Client: A tryptophan on one of the target's helices lies against the middle helix of my 72-residue minibinder. The target is a DinB family protein.

Target sequence: MSTIIQSLLKEMEQEAQTTRKMLSRVPNDKYDWKPHPKSMNIKSLATHIAELPTWVTMAVTTDELDFASNPYQPQDITNTDDLLKYFEKSLANGREHLEKTNEKTLDEQWVLRNGDEIYSKSSKAEVIRMTYCQIVHHRAQLGVFLRLLDVPIPGSYGPSADDMSF

Starting binder: GDEEDEEELVRAAYELLDEFENMGPERFKSKPDYFVASFGASKLRRALASGDYAAIRSLAKFLRDVKEKFVN

In silico complex, binder last:
């Protein structure tokens, strides 16, 4: 297994520990809550965070994605036990495919296109890097939502006001 | 283009990013569509930061095309 893949796997597991703690704090009665009418609610945000590890799978198993339809039925996750089960399933899926890939695959191009129109080209490694950024970004967003609800939050890259262990 | 066109392009791009930032996964026909929208938005944000107007124009068009494919 290459050094870069070992590093990505280590980061995935380290970030998953913090993500699990944050997701575990969502109160069962707050899934429809949002901080503003233009914001997504906690159900949408938490479901997105829980799915993100599967974006690693998409990055390494595809060269591009067509806009064409596979029906997306939103996960109707309305309690934290189900949220955590979904997260663990997503994490296991992302880990499995990251373990199976290799450095040559990570250097291959991933293309955003619509037919003949190319909008952007990236390496698959860049897609994974952006996925990891999305995990941290939205996990922090959830932390702010929970703080607005007076829910204690875990530390992340340092302590929180509620948790000196991190 | 001229500076006024570029200013309007940037303003329109930020409005588009704000719209997508507030969409949850349920707004999309499939997980791949949601993934490409989020990735495209991240790329557009980076193009805005670097002032790469060709990339801004292309990625803004991409996100408008994605928006048109939403169910409903």
């Amino acid at each position: 297994m290459s050094t870069i893949i070992q590093s990505l796997l280590k980061e995935m597991e380290q970030e998953a520990q913090t993500t699990r703690k944050m997701l575990s704090r969502v109160p069962n009665d707050k899934y429809d809550w949002k901080p503003h009418p233009k914001s997504m609610n906690i159900k949408s945000l938490a479901t997105h965070i829980a799915e993100l590890p599967t974006w690693v799978t998409m990055a390494v198993t595809t060269d591009e994605l067509d806009f064409a339809s596979n029906p997306y039925q939103p996960q109707d996750i309305t309690n934290t036990d189900d949220l955590l089960k979904y997260f663990e399933k997503s994490l296991a899926n992302g880990r499995e495919h990251l373990e199976k890939t290799n450095e040559k695959t990570l250097d291959e191009q991933w293309v955003l296109r619509n037919g003949d129109e190319i909008y952007s080209k990236s390496s698959k490694a860049e897609v994974i890097r952006m996925t990891y950024c999305q995990i941290v970004h939205h996990r922090a967003q959830l932390g702010v939502f929970l703080r607005l609800l007076d829910v204690p939050i875990p530390g992340s890259y340092g302590p929180s006001a509620d948790d000196m262990s991190f | 283009g001229d500076e006024e066109d570029e200013e309007e392009l940037v303003r329109a791009a930020y409005e588009l990013l704000d719209e997508f930032e507030n969409m949850g996964p349920e707004r999309f026909k499939s997980k791949p569509d949601y993934f490409v929208a989020s990735f495209g938005a991240s790329k557009l944000r980076r193009a805005l930061a670097s002032g790469d107007y060709a990339a801004i124009r292309s990625l803004a068009k991409f996100l408008r095309d994605v928006k048109e494919k939403f169910v409903n």

Consultant: That is the target's W55. Every structure and binding outcome here is a prediction from modelled complexes, with nothing measured. Each variant is built on the best design so far and replaces it only by improving on it.

Client: Binder K31 rests against target Y72 and hydrogen-bonds to Y86. Would K31R bind better or worse than the start?

Consultant: Neither; the prediction is about the same. Arginine keeps Y72 but loses the bond to Y86, which suggests that bond matters little.

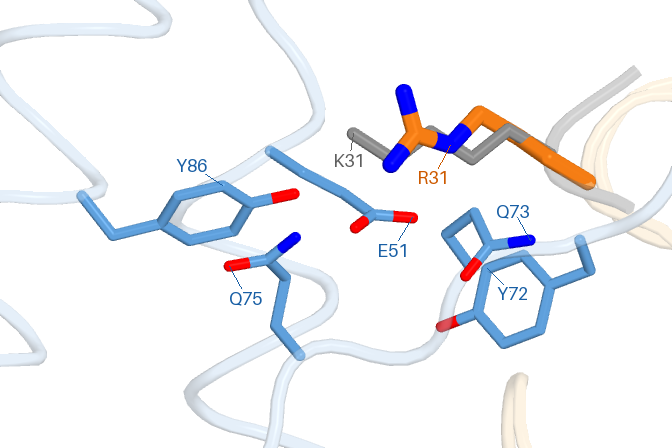
K31R, with the old side chain gray, the new one orange, and target residues including Y72 and Y86 blue. In every panel, a dashed line is a polar contact in that particular model; the discussion ignores those that don't recur across predictions.

Client: Binder F39 touches target W110, L112, S122, V127 and M130. How do you rate F39L?

Consultant: It probably matches the start. Leucine still reaches W110, L112 and M130, apparently enough of this hydrophobic patch. F39 stays.

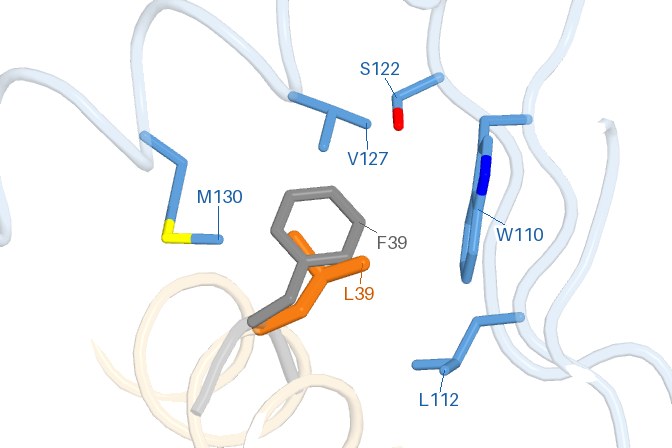
F39L beside target W110, L112, S122, V127 and M130.

Client: Binder S30 meets target Y72, and binder K43 hydrogen-bonds to target S120 and S122. Is S30T with K43L a gain or a loss?

Consultant: A wash, as modelled. T30 has no steady partner, and L43 trades the hydrogen bonds for contact with target M130. The effects may be small or may cancel.

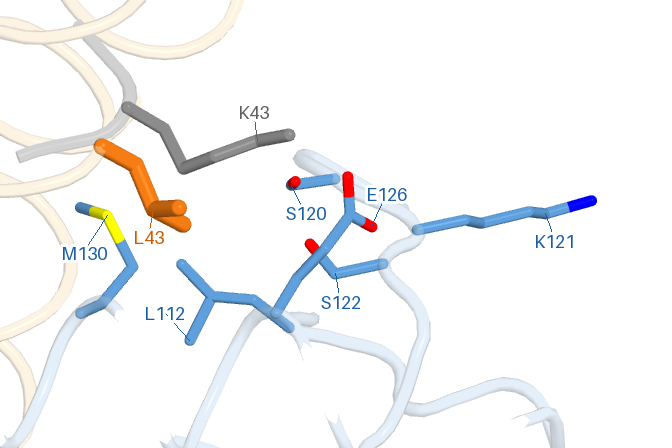
K43L near target S120, S122 and M130.

Client: Binder P32, early in helix 2, sits against target M58 and L65. Does P32Q tighten or loosen binding?

Consultant: Tightens it, by the look of the prediction, making this the best design so far. Glutamine touches the same pair, while binder K43 adds contact with target S120. These contacts don't clearly explain the gain.

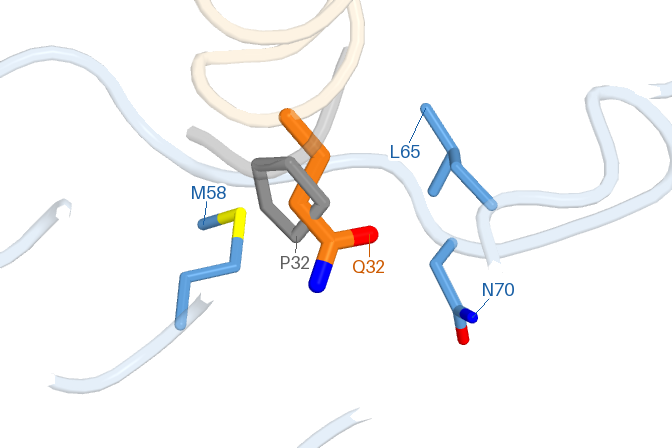
P32Q beside target M58 and L65.

Client: Binder Y34 lies against target H48 and W55, hydrogen-bonding to H48. Would you keep Y34H or drop it?

Consultant: Keep it, along with Q32; predicted binding improves. Histidine retains both neighbours without the hydrogen bond. The smaller ring may let the binder settle differently: its E21, N22 and P25 gain contacts, while its S58 and D65 lose bonds to target Y119. D65 also escapes the like charge of target E117.

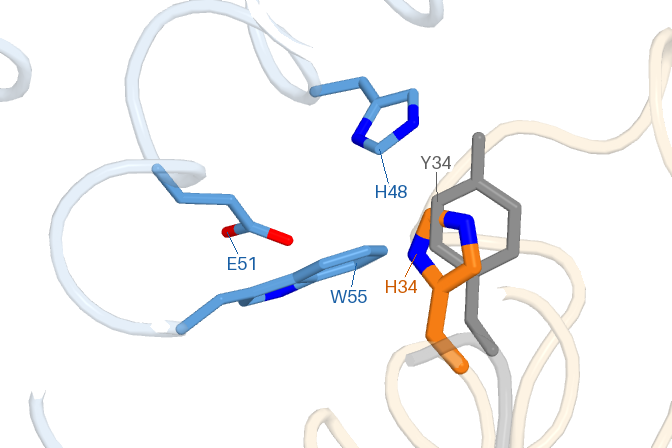
Y34H with target H48, E51 and W55.

Client: On binder helix 3, F62 contacts target F67, L112 and Y119. Up, down or flat for F62L?

Consultant: Down, in the model, so F62 stays. Leucine keeps L112 and Y119 but misses F67. A broad aromatic ring probably fits this surface better.

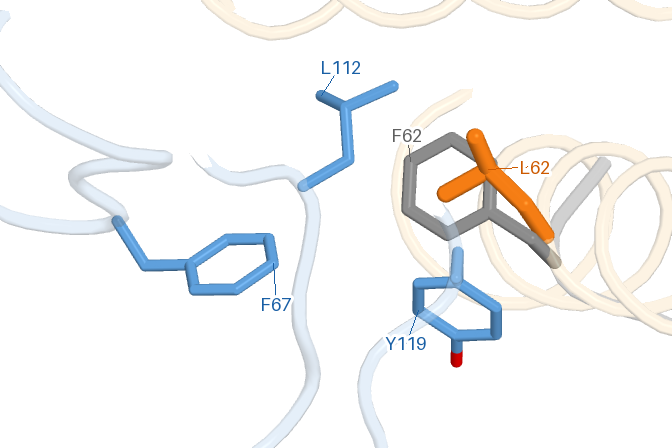
F62L facing target F67, L112 and Y119.

Client: Binder F39 now touches target W110, S122, V127 and M130, while binder S42 only grazes M130. Would F39L with S42W bind better or worse?

Consultant: Better, as predicted, and both swaps carry forward. L39 meets target W110, L112, V127 and M130. W42 covers target M130 and C133 and hydrogen-bonds to E126. Since F39L alone is neutral in the starting design, tryptophan's large ring and polar NH are the likelier cause, though the swaps may cooperate.

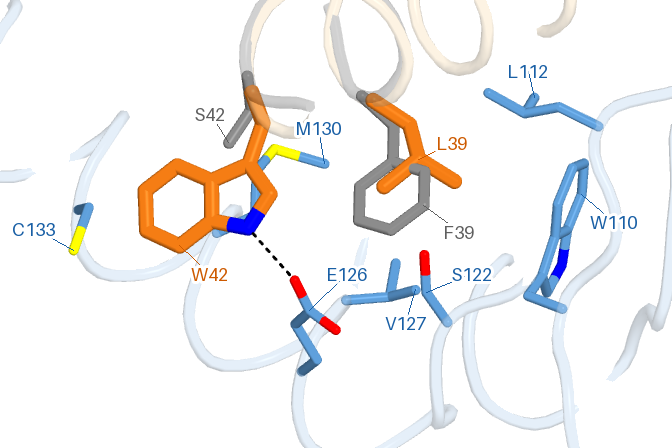
F39L and S42W among target W110, L112, E126, V127, M130 and C133.

Client: Binder S58 just brushes target I118 and Y119. How does S58A compare?

Consultant: It is expected to match the best design so far. Alanine only skims Y119, so the hydroxyl seems dispensable.

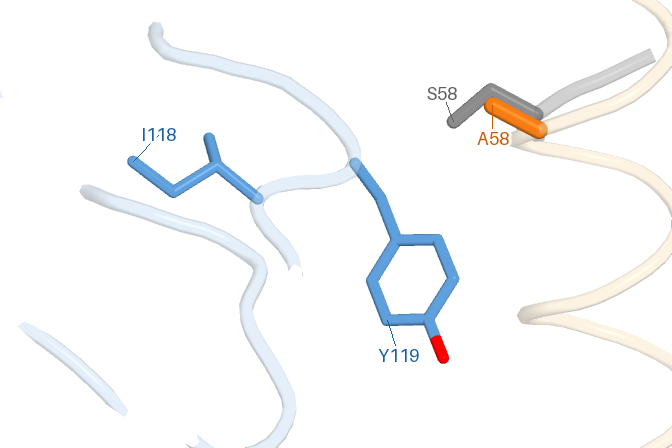
S58A near target I118 and Y119.

Client: Binder F62 now rests on target L112 and Y119. Is F62I a gain or a loss?

Consultant: A predicted loss. Isoleucine touches both, but binder L59 and D65 lose their hold on Y119. As with leucine, a branched side chain seems a poor substitute for the flat ring.

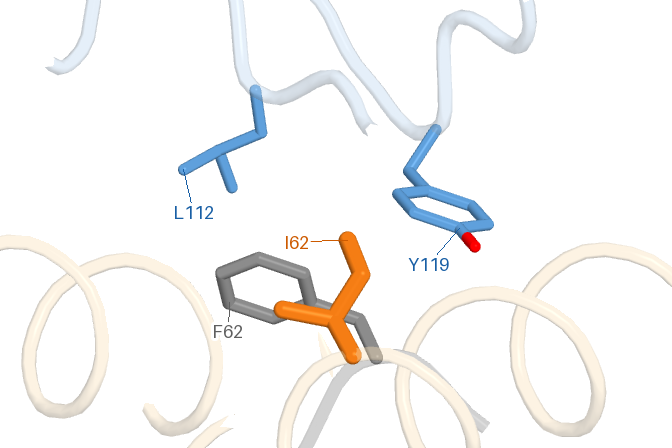
F62I against target L112 and Y119.

Client: On binder helix 1, E21 leans on target H137 and hydrogen-bonds to it. Is binding tighter or looser with E21F?

Consultant: Looser, going by the model. Phenylalanine only grazes target M40 and H138, and binder N22 loses target K38. The likely cost is removing H137's hydrogen-bond partner for little packing in return.

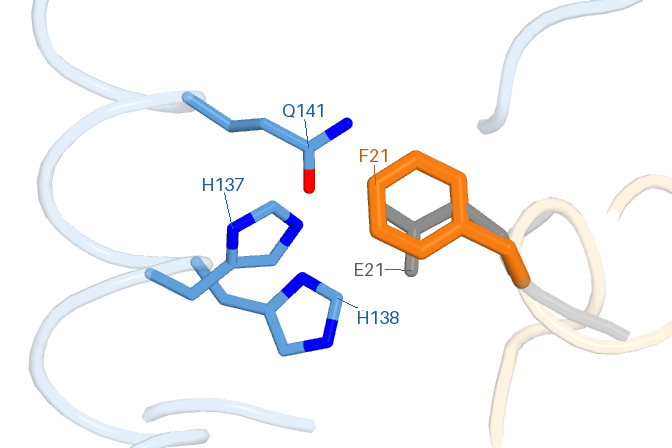
E21F near target H137, H138 and Q141.

Client: Binder F70, on helix 3, touches target F67. Keep F70Y or drop it?

Consultant: Either way; predicted binding doesn't shift, so F70 stays. Tyrosine makes the same contact, and its hydroxyl appears to add nothing.

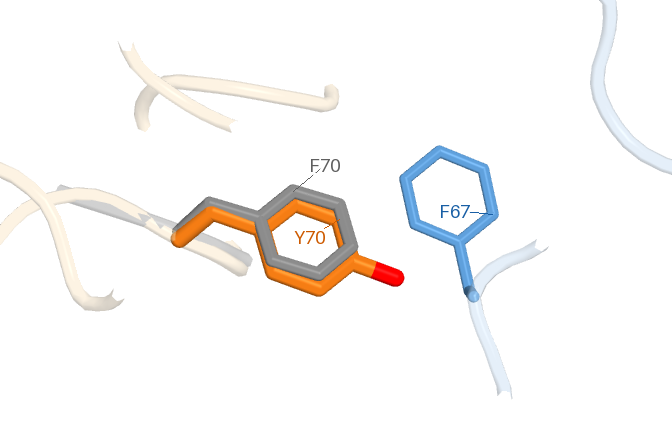
F70Y beside target F67.

Client: Back to binder E21 and its bond to target H137. Up, down or flat for E21D?

Consultant: Flat, as computed. Aspartate keeps that bond and adds one to target Q141. Either length of acidic side chain seems to serve, and E21 stays.

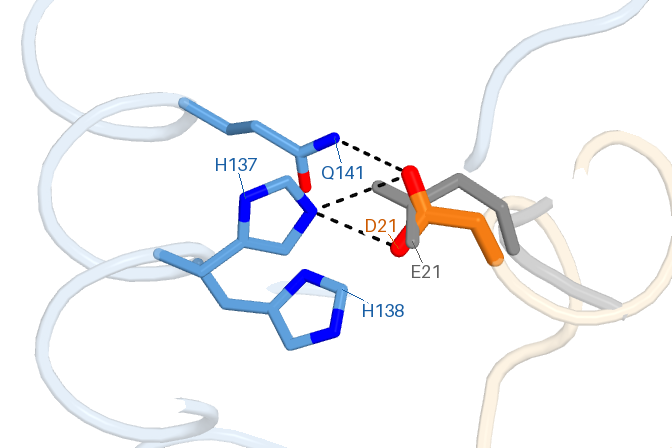
E21D with target H137, H138 and Q141.

Client: Binder F35 nestles among target W55, M58, W110 and V127. Would F35W bind better or worse?

Consultant: Worse, by prediction. Tryptophan keeps those partners and adds target A59, but binder L39 loses target L112, and binder W42 loses its bond to target E126. The bulkier ring may push neighbouring side chains out of place.

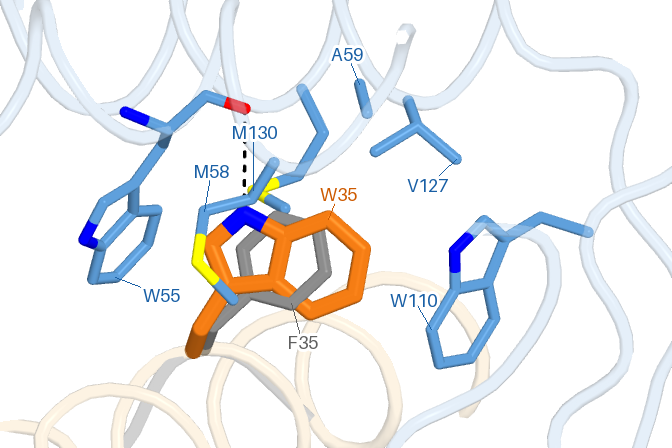
F35W among target W55, M58, A59, W110 and V127.

Client: Binder V36 contacts target L65, W110 and L112, and binder F70 meets target F67. How do you rate V36G with F70Y?

Consultant: It probably matches the best design so far. Glycine hardly reaches L65 and L112, while Y70 keeps F67. New contacts from binder F35, F62 and V66 may make up for the missing valine.

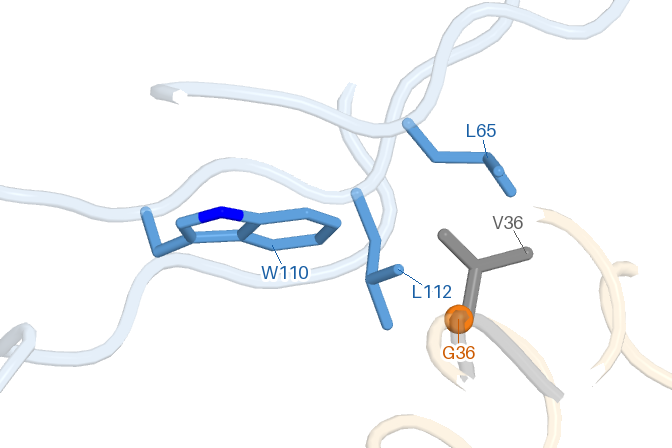
V36G near target L65, W110 and L112.

Client: Binder E21 bonds to target H137, and binder S58 skims target I118 and Y119. Is combining E21D and S58A a gain or a loss?

Consultant: Seemingly neither, in the model. D21 again bonds to target H137 and Q141, and A58 grazes Y119. Swaps that are neutral separately stay neutral together here.

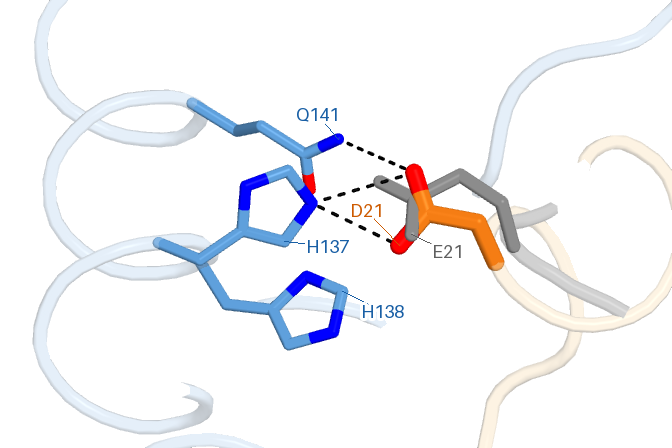
E21D facing target H137, H138 and Q141.

Client: In the binder's loop, S30 now only brushes target Y72. Does S30T alone tighten or loosen binding?

Consultant: Neither is predicted. Threonine makes glancing contact with target N70 and Y72, probably too little to matter.

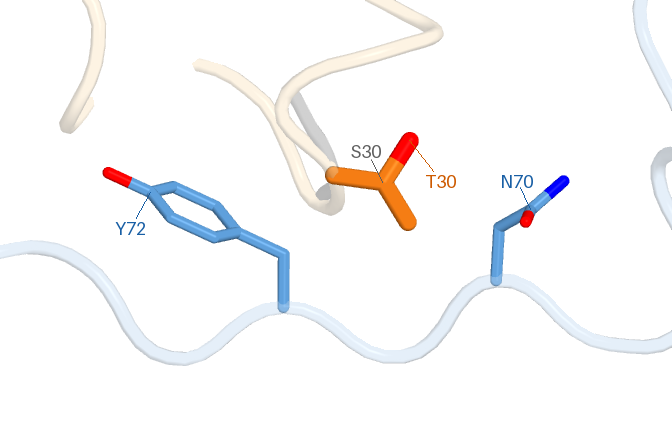
S30T beside target N70 and Y72.

Client: Binder Q32 touches target L65, while binder W42 covers target M130 and C133 and bonds to E126. Would you keep Q32F with W42K?

Consultant: Drop it; predicted binding suffers badly. F32 spreads over target M58, T62, L65, D66 and W110, but K42 retains only M130, and binder V36 and L39 both lose target L112. Removing the tryptophan, crowding position 32, or both could be responsible; this variant cannot separate them.

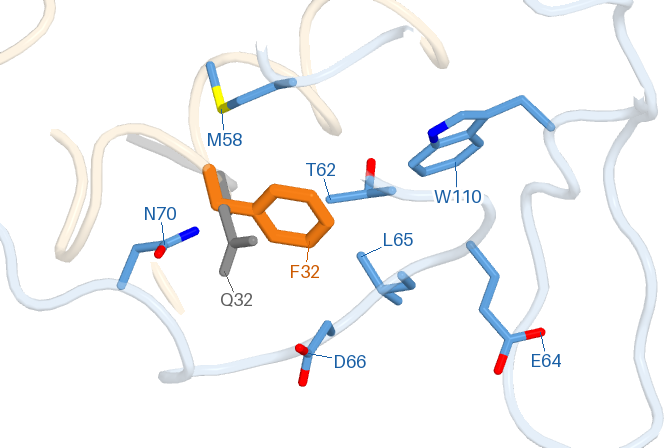
Q32F among target M58, T62, L65, D66 and W110.

Client: Which design is best overall?

Consultant: The one carrying P32Q, Y34H, F39L and S42W. It is predicted to bind far better than the start, and its interface is modelled with confidence.

Final binder: GDEEDEEELVRAAYELLDEFENMGPERFKSKQDHFVASLGAWKLRRALASGDYAAIRSLAKFLRDVKEKFVN

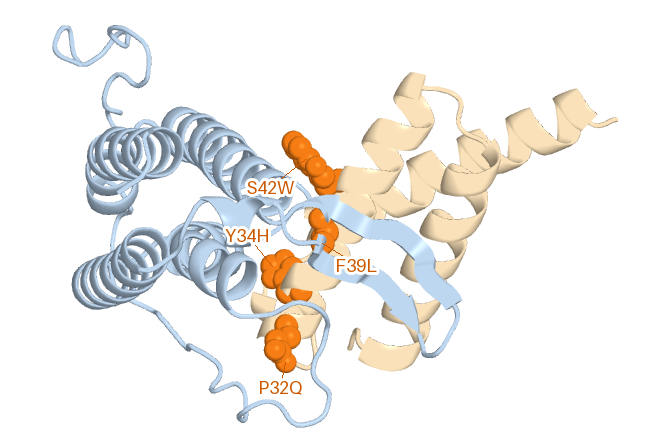
The final complex, with the target pale blue, the binder pale orange, and side chains that differ from the start as orange spheres.

Client: So what does this target want from a binder?

Consultant: The predictions favor a hydrophobic face on binder helix 2, sized to fit target W55, M58, W110, L112, V127 and M130. On the binder, that means phenylalanine at 35 and leucine at 39, paired with tryptophan at 42 to reach target E126 and C133. Glutamine is preferred over proline at 32, and histidine over tyrosine at 34.

Around that core, they favor phenylalanine at binder position 62, against target L112 and Y119, and an acidic side chain at 21 for target H137. Binder positions 30, 31, 36, 43, 58 and 70 tolerate the swaps discussed, though 36 and 43 change only in paired variants.

They argue against tryptophan at 35, leucine or isoleucine at 62, phenylalanine at 21, and especially Q32F with W42K. A larger side chain can touch more of this target and still belong to a weaker predicted binder, so check what its neighbours lose.